Scientist: The surface our nanobody covers takes in a helix near the target's N-terminus, the loop after it, and parts of nearby helices and loops. The target is a tRNA-specific adenosine deaminase from Methanomicrobia, possibly just one domain.

The target sequence is MDRFMKSAIEEATKGLSEGGIPIGSVLVKESRIIGKGHNQRIQKSDPMAHAEIDCLRNAGRIGSYKDTVLYSTLMPCYLCAGAVVQFGIKKVVVGESRTFEGALQ

The starting nanobody is QVQLVESGGGLVQAGGSLRLSCAASGSFSSIDAMGWYRQAPGKQRELVAAIYSFGYIYYADSVKGRFTISRDNAKNTVYLQMNSLKPGDTAVYYCNLAARSRGEDENYWGQGTQVTVSS

Here is the predicted structure of the unmutated complex.
């Protein structure tokens, strides 16, 4: 298992232990995790608090997202796909086996 | 609508075994994870075991080596085999389903099944 996907799973499991939905994400640049997050929609009573959104918020202002890879334990929804496209994130790795490049559908 | 039906709870002597089942039915497009939580009187609900759609399995440290989670994908059913039960395992066990429906990820909960382990 890819070590970055393992880290995303660890985030998902943390969310699950909090009583939330077990979805996790990490953002990687130059082989380093520069952000991570998990779905907090239940924990924060916030319909926008998807794992990918939490991850990007925690990564913060990094100049450019262009050369980053987003790892997510589950396929991003339309909201999160919009963020990926808007920030120019060219590569998304979903679960253990799927890599998506370019715009997500 | 989504329904979870747990079964298999009951009273058992310490050292004994029980097998819990949880069958999911209703309108959902994909499953992200299924798992088991438990809640003892006066305590917070805790995650016991979970199985993710891509095969990763989690166990709480307190049950590792004694409990085994498994899933029948064709039936959308998850099982918890509980061996070497201890009085501290006494709790209501809840099935949880994390699933995508109409583009949203949601948690669904069963009504719970009582497990009582006597010394």
């Amino acid at each position: 298992m890819d070590r970055f996907m393992k880290s995303a799973i660890e985030e998902a499991t943390k969310g699950l232990s909090e009583g939330g939905i077990p979805i996790g994400s990490v953002l990687v640049k130059e082989s380093r995790i520069i952000g991570k997050g998990h779905n907090q929609r239940i924990q924060k009573s916030d319909p926008m608090a998807h794992a990918e959104i939490d991850c990007l918020r925690n990564a913060g202002r990094i100049g450019s997202y262009k050369d980053t890879v987003l790892y997510s334990t589950l396929m991003p929804c339309y909201l999160c796909a919009g963020a990926v496209v808007q920030f120019g994130i060219k590569k998304v790795v979903v679960g253990e086996s799927r890599t998506f490049e370019g715009a997500l559908q | 609508q989504v329904q979870l039906v747990e079964s298999g709870g009951g009273l058992v002597q310490a050292g004994g075994s029980l097998r819990l089942s949880c069958a999911a039915s209703g309108s959902f497009s994909s499953i992200d994870a299924m798992g088991w939580y438990r809640q003892a009187p006066g305590k917070q609900r805790e995650l016991v075991a979970a199985i993710y759609s891509f095969g990763y399995i989690y166990y709480a440290d307190s049950v590792k080596g004694r409990f085994t989670i498994s899933r029948d994908n064709a039936k959308n059913t998850v099982y918890l085999q509980m061996n070497s039960l201890k009085p501290g395992d006494t709790a209501v066990y809840y099935c949880n389903l994390a699933a995508r429906s109409r583009g949203e990820d949601e948690n669904y909960w069963g009504q719970g099944t009582q497990v009582t382990v006597s010394s």

Colleague: All structures and binding effects here are computed, not measured. Numbering is sequential along each chain, with no antibody scheme. Each step is compared with the baseline, the best design so far.

Scientist: Should Phe54→Ile, in the binder's CDR2, bind worse than the baseline?

Colleague: Yes, it is predicted to bind worse. Phe54 rests against the target's Ile9 and Thr73. The smaller isoleucine may fill that space less well in this design, but the variant has no reliable pose to confirm that.

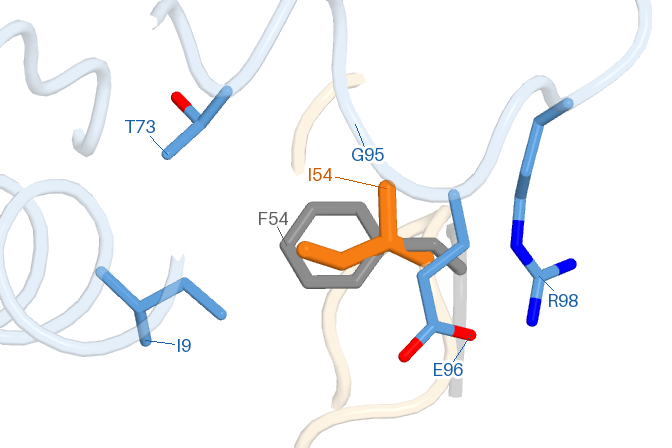
Phe54→Ile near target Ile9, Thr73 and Glu96, with the old side chain gray, the new one orange and target residues blue. Each close-up shows one of several predicted models, with close polar atoms joined by dashes; the text follows the consensus of the predictions, so the two can differ.

Scientist: Does Tyr58→Thr, also in CDR2, make a poorer binder?

Colleague: Yes, a poorer one in the prediction. Tyr58 lies against Thr13 on the target's helix. The variant's placement is uncertain, but threonine is plausibly too short to replace the ring.

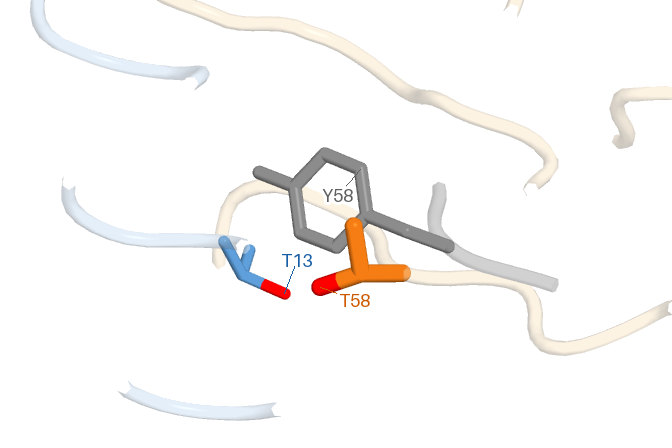
Tyr58→Thr beside target Thr13.

Scientist: How does Glu104→His in CDR3 compare?

Colleague: It is expected to underperform the baseline. Glu104 forms a salt bridge with the target's Arg41. No dependable pose emerges, though histidine lacks the negative charge that pairing needs.

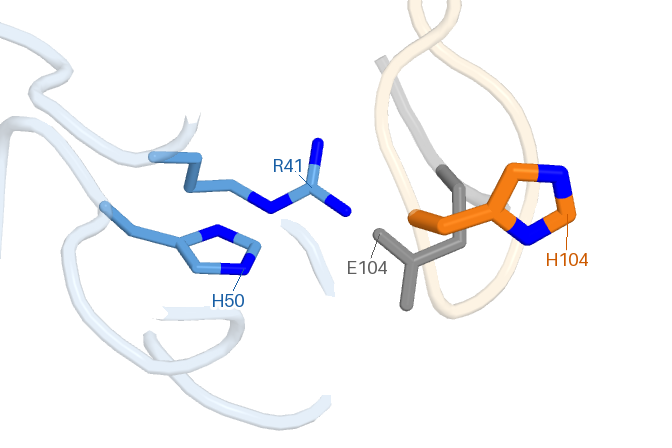
Glu104→His near target Arg41 and His50, overlaid on the baseline pose.

Scientist: Does Tyr56→Val in CDR2 damage the interface?

Colleague: Yes, predicted binding suffers. Tyr56 covers the target's Ile9. Valine is hydrophobic but offers much less surface, a possible explanation given that its contacts are unresolved.

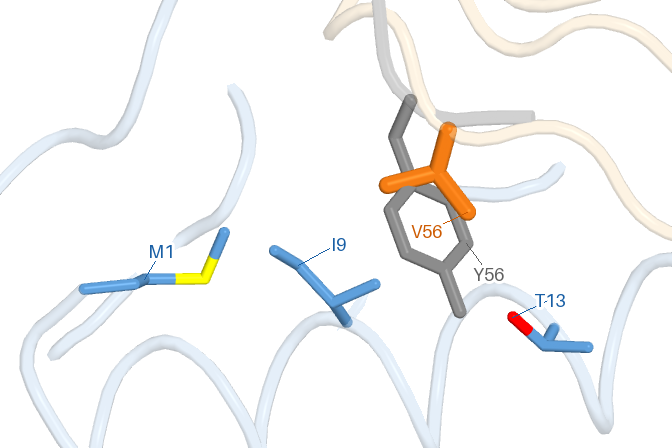
Tyr56→Val near target Met1, Ile9 and Thr13.

Scientist: Should Gly103→Asp in CDR3 weaken binding?

Colleague: No, modelled binding is about the same, so the baseline stays. Gly103 only grazes the target's Cys77, whereas Asp103 makes a backbone hydrogen bond with Arg41. The pose shifts, and the binder's Asp105 loses its own such bond. The binder's Asp32 and Ala33 gain target Ile21 and Pro22 respectively, while its Tyr52 trades Ala12 for Leu16. Gains and losses seem to cancel.

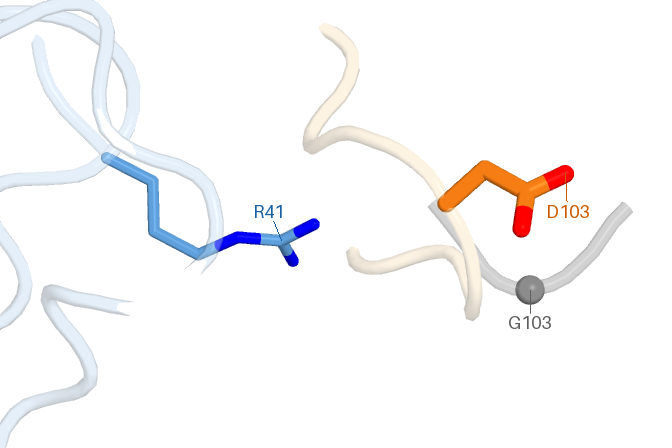
Gly103→Asp beside target Arg41, with the old binder overlaid on the new pose.

Scientist: Is Tyr52→Arg, in CDR2, a poorer binder?

Colleague: Yes, it is predicted to be far poorer. Tyr52 sits against the target's Ala12 and Pro22 and hydrogen-bonds to Thr13, including its backbone. Arginine yields no trustworthy pose; presumably a flexible, charged chain suits this largely nonpolar spot badly.

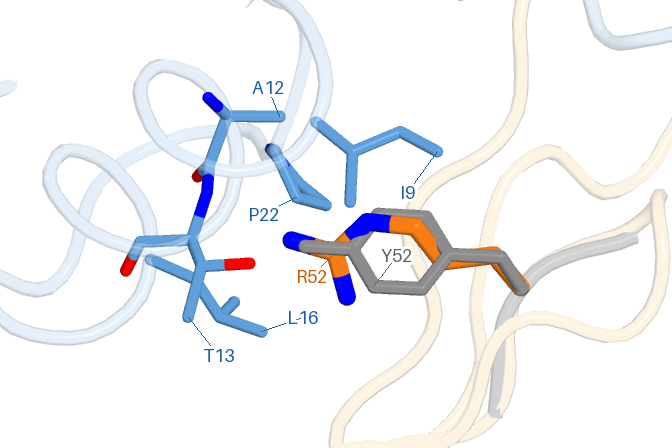
Tyr52→Arg among target Ala12, Thr13 and Pro22, overlaid on the baseline pose.

Scientist: How does Tyr52→Ser fare?

Colleague: It falls far below the baseline in the prediction, with no settled pose. Serine keeps a hydroxyl, but without the ring it probably can neither reach the target's Thr13 nor cover Ala12 and Pro22.

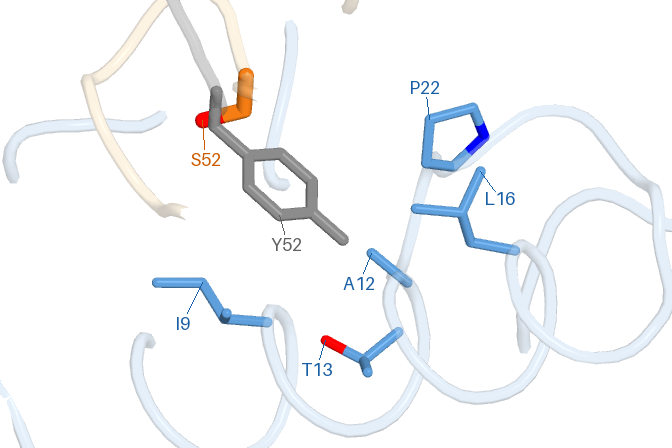
Tyr52→Ser among target Ala12, Thr13 and Pro22.

Scientist: Does Tyr58→Gln + Arg100→Lys + Gly103→Asp harm the interface?

Colleague: Yes, binding is expected to suffer. The changes remove the ring on the target's Thr13 and the CDR3 arginine that hydrogen-bonds to the backbone of target Met75. Asp103 was neutral alone, which casts suspicion on the other two, but without a credible pose neither can be singled out.

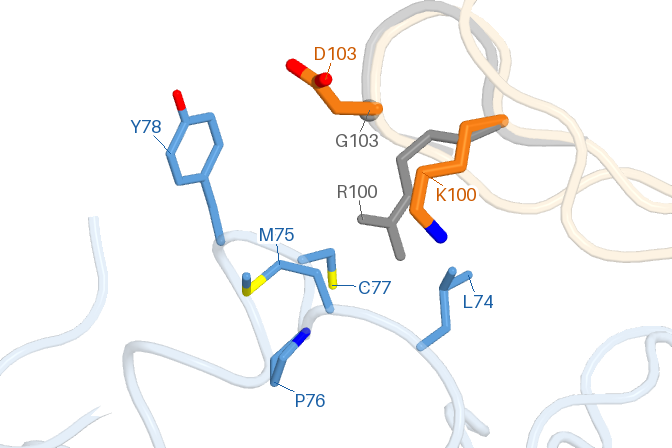
Arg100→Lys + Gly103→Asp near target Met75 and Cys77, overlaid on the baseline pose.

Scientist: Should Asp32→Asn + Tyr56→Leu + Asp105→Asn bind worse?

Colleague: Yes, the prediction is worse. Asp32, in CDR1, touches the target's Leu74, and Tyr56 covers Ile9. Asp105 meets Ile23 and makes that backbone bond with Arg41. Two negative charges and a ring go together, and the uncertain pose cannot tell us which loss matters.

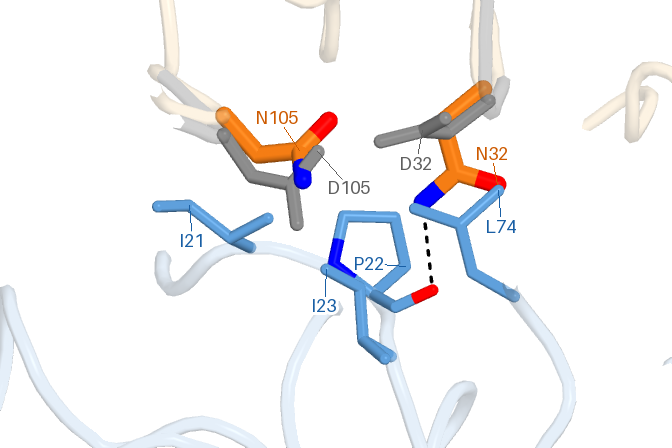
Asp32→Asn + Asp105→Asn near target Ile21, Pro22, Ile23 and Leu74.

Scientist: Does Phe54→Met + Arg100→Lys + Asp105→Glu give a poorer binder?

Colleague: Yes, computed binding is poorer. Each change is conservative, yet they alter the shapes that met the target's Ile9 and Thr73, Met75, and Ile23 and Arg41. The new contacts are unknown, so the cause stays open.

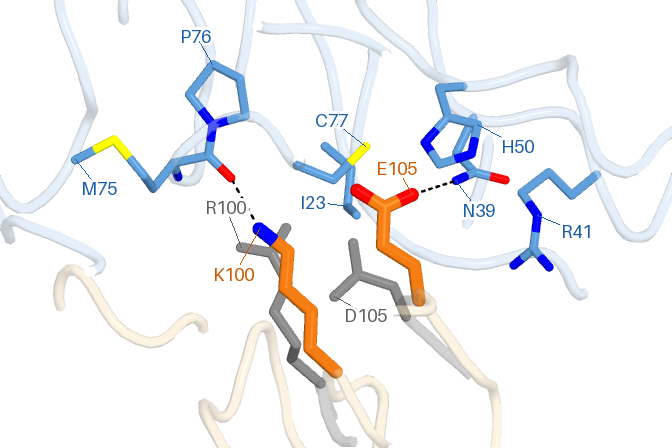
Arg100→Lys + Asp105→Glu near target Ile23, Arg41 and Met75.

Scientist: What does Tyr52→Trp + Asp105→Met + Asn107→Tyr do?

Colleague: It is expected to trail the baseline. Asn107, in CDR3, hydrogen-bonds to the backbone of the target's Gly19 and Gly20 and touches Ile21. All three replacements are larger, and tryptophan lacks Tyr52's hydroxyl. Crowding or lost hydrogen bonds could be responsible, but no clear pose decides it.

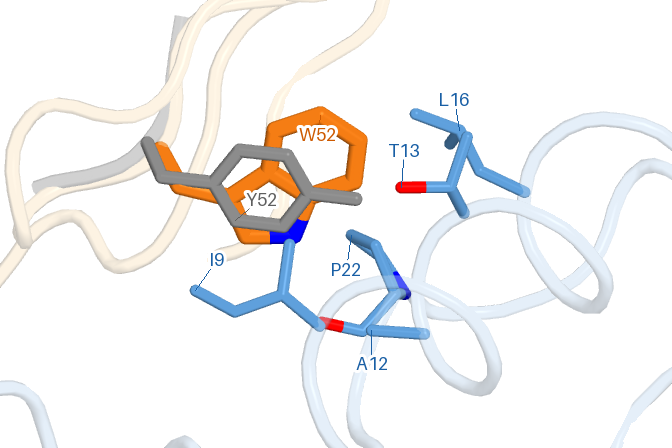
Tyr52→Trp among target Ala12, Thr13 and Pro22, overlaid on the baseline pose.

Scientist: Does Tyr52→His damage the interface?

Colleague: Yes, predicted binding suffers, though less than with arginine or serine. The pose is again doubtful. A smaller ring may keep some packing on the target's Ala12 and Pro22 without reproducing tyrosine's bonds to Thr13.

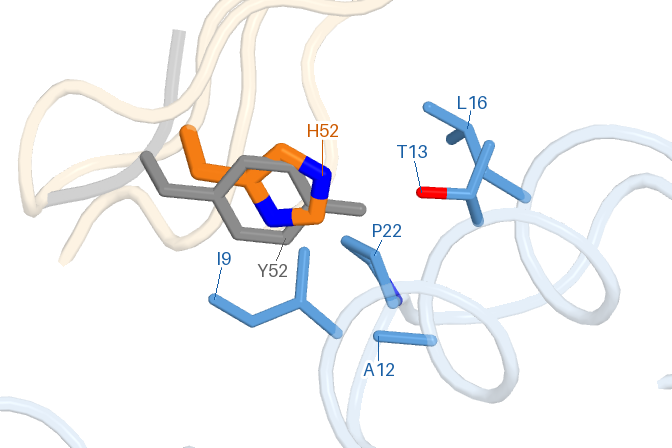
Tyr52→His among target Ala12, Thr13 and Pro22.

Scientist: Should Tyr58→Lys bind worse than the baseline?

Colleague: Yes, it is predicted to bind far worse, and it cannot be placed reliably. Like threonine, lysine offers the target's Thr13 no flat face, and its charge may add a further cost.

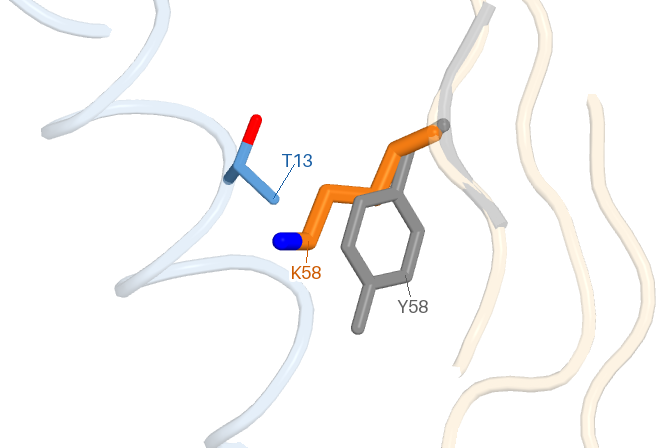
Tyr58→Lys beside target Thr13, overlaid on the baseline pose.

Scientist: Is Phe54→Ile + Arg100→Lys + Asn107→Ile a poorer binder?

Colleague: No, it is a better one in the prediction, and all three changes enter the baseline. Ile54 keeps the target's Ile9 and meets Glu96 in place of Thr73. Lys100 loses the Met75 bond and finds no lasting partner. Ile107 gives up the hydrogen bonds to the target's backbone and nestles against Gly20 and Ile21. Since Ile54 did worse alone, hydrophobic packing by Ile107 is a tempting explanation, but no variant isolates it.

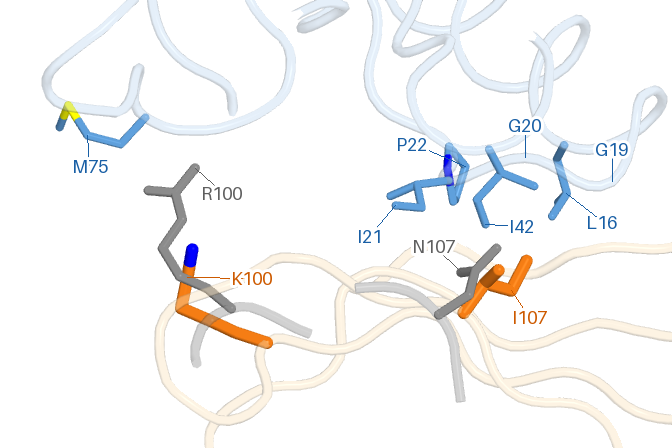
Arg100→Lys + Asn107→Ile near target Gly19, Gly20, Ile21 and Met75.

Scientist: How does Asp32→Phe compare with that baseline?

Colleague: It is predicted to outperform it by a wide margin, and is carried forward. Asp32 touched only the target's Leu74, while Phe32 lies against Ile21, Pro22, Ile23 and Leu74. The binder's Ile54 also gains target Met1. An aromatic ring probably suits this hydrophobic patch much better than a carboxylate, which is costly to strip of water.

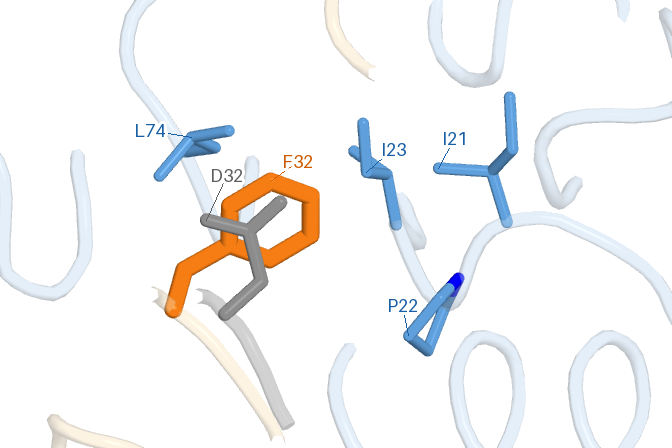
Asp32→Phe beside target Ile21, Pro22, Ile23 and Leu74.

Scientist: Does Ser53→Tyr + Tyr58→Trp + Lys100→Asn hurt the interface?

Colleague: Yes, modelled binding suffers greatly, so the baseline stands. Ser53, in CDR2, skims the target's Glu96 and Phe100, and Tyr53 merely brushes Arg98. Trp58 still lies on Thr13, and Asn100, like lysine, has no stable partner. The binder's Ile54 loses target Met1, but these small differences hardly explain so large a drop.

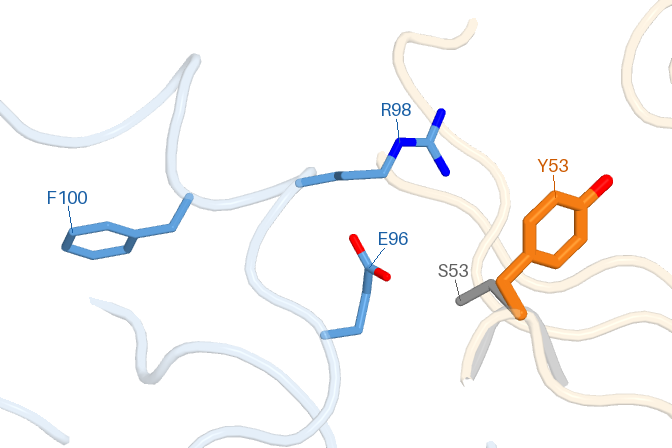
Ser53→Tyr near target Glu96, Arg98 and Phe100.

Scientist: Which design is best overall?

Colleague: The one with Asp32→Phe + Phe54→Ile + Arg100→Lys + Asn107→Ile. It is predicted to bind far better than the start, with moderate confidence in the modelled interface.

Its sequence is QVQLVESGGGLVQAGGSLRLSCAASGSFSSIFAMGWYRQAPGKQRELVAAIYSIGYIYYADSVKGRFTISRDNAKNTVYLQMNSLKPGDTAVYYCNLAAKSRGEDEIYWGQGTQVTVSS

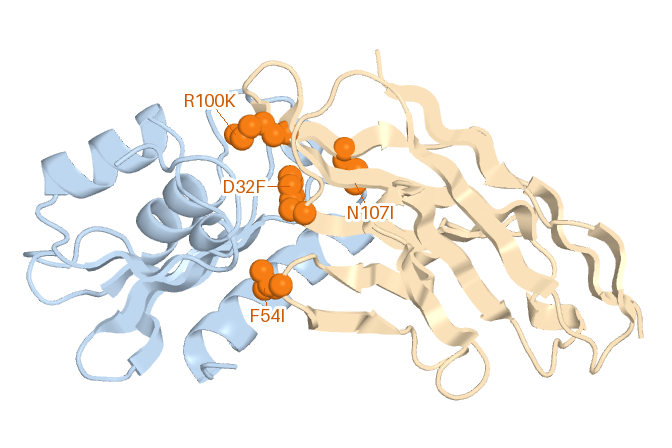
The final complex, with the target pale blue, the binder pale orange and the side chains that differ from the start as orange spheres.

Scientist: So what does this target want from a binder?

Colleague: The predictions favor hydrophobic cover for the target's Ile21, Pro22, Ile23 and Leu74, above all from phenylalanine at binder position 32, with Ala98 and Ile107 alongside. Against the target's helix they favor tyrosines: binder Tyr52 for packing and hydrogen bonds to Thr13, Tyr56 on Ile9 and Tyr58 on Thr13. The framework's Tyr37 and Leu47 cover target Leu16, though neither was varied. The target's Arg41 appears to want acidic partners, supplied by binder Glu104 and Glu106, with Asp105 adding a backbone bond.

They argue against shrinking those CDR2 tyrosines, putting a positive charge at binder position 52 or 58, or removing the charge at 104. Ile54, Lys100 and Ile107 are supported only as a set, so a change is best judged together with those that accompany it.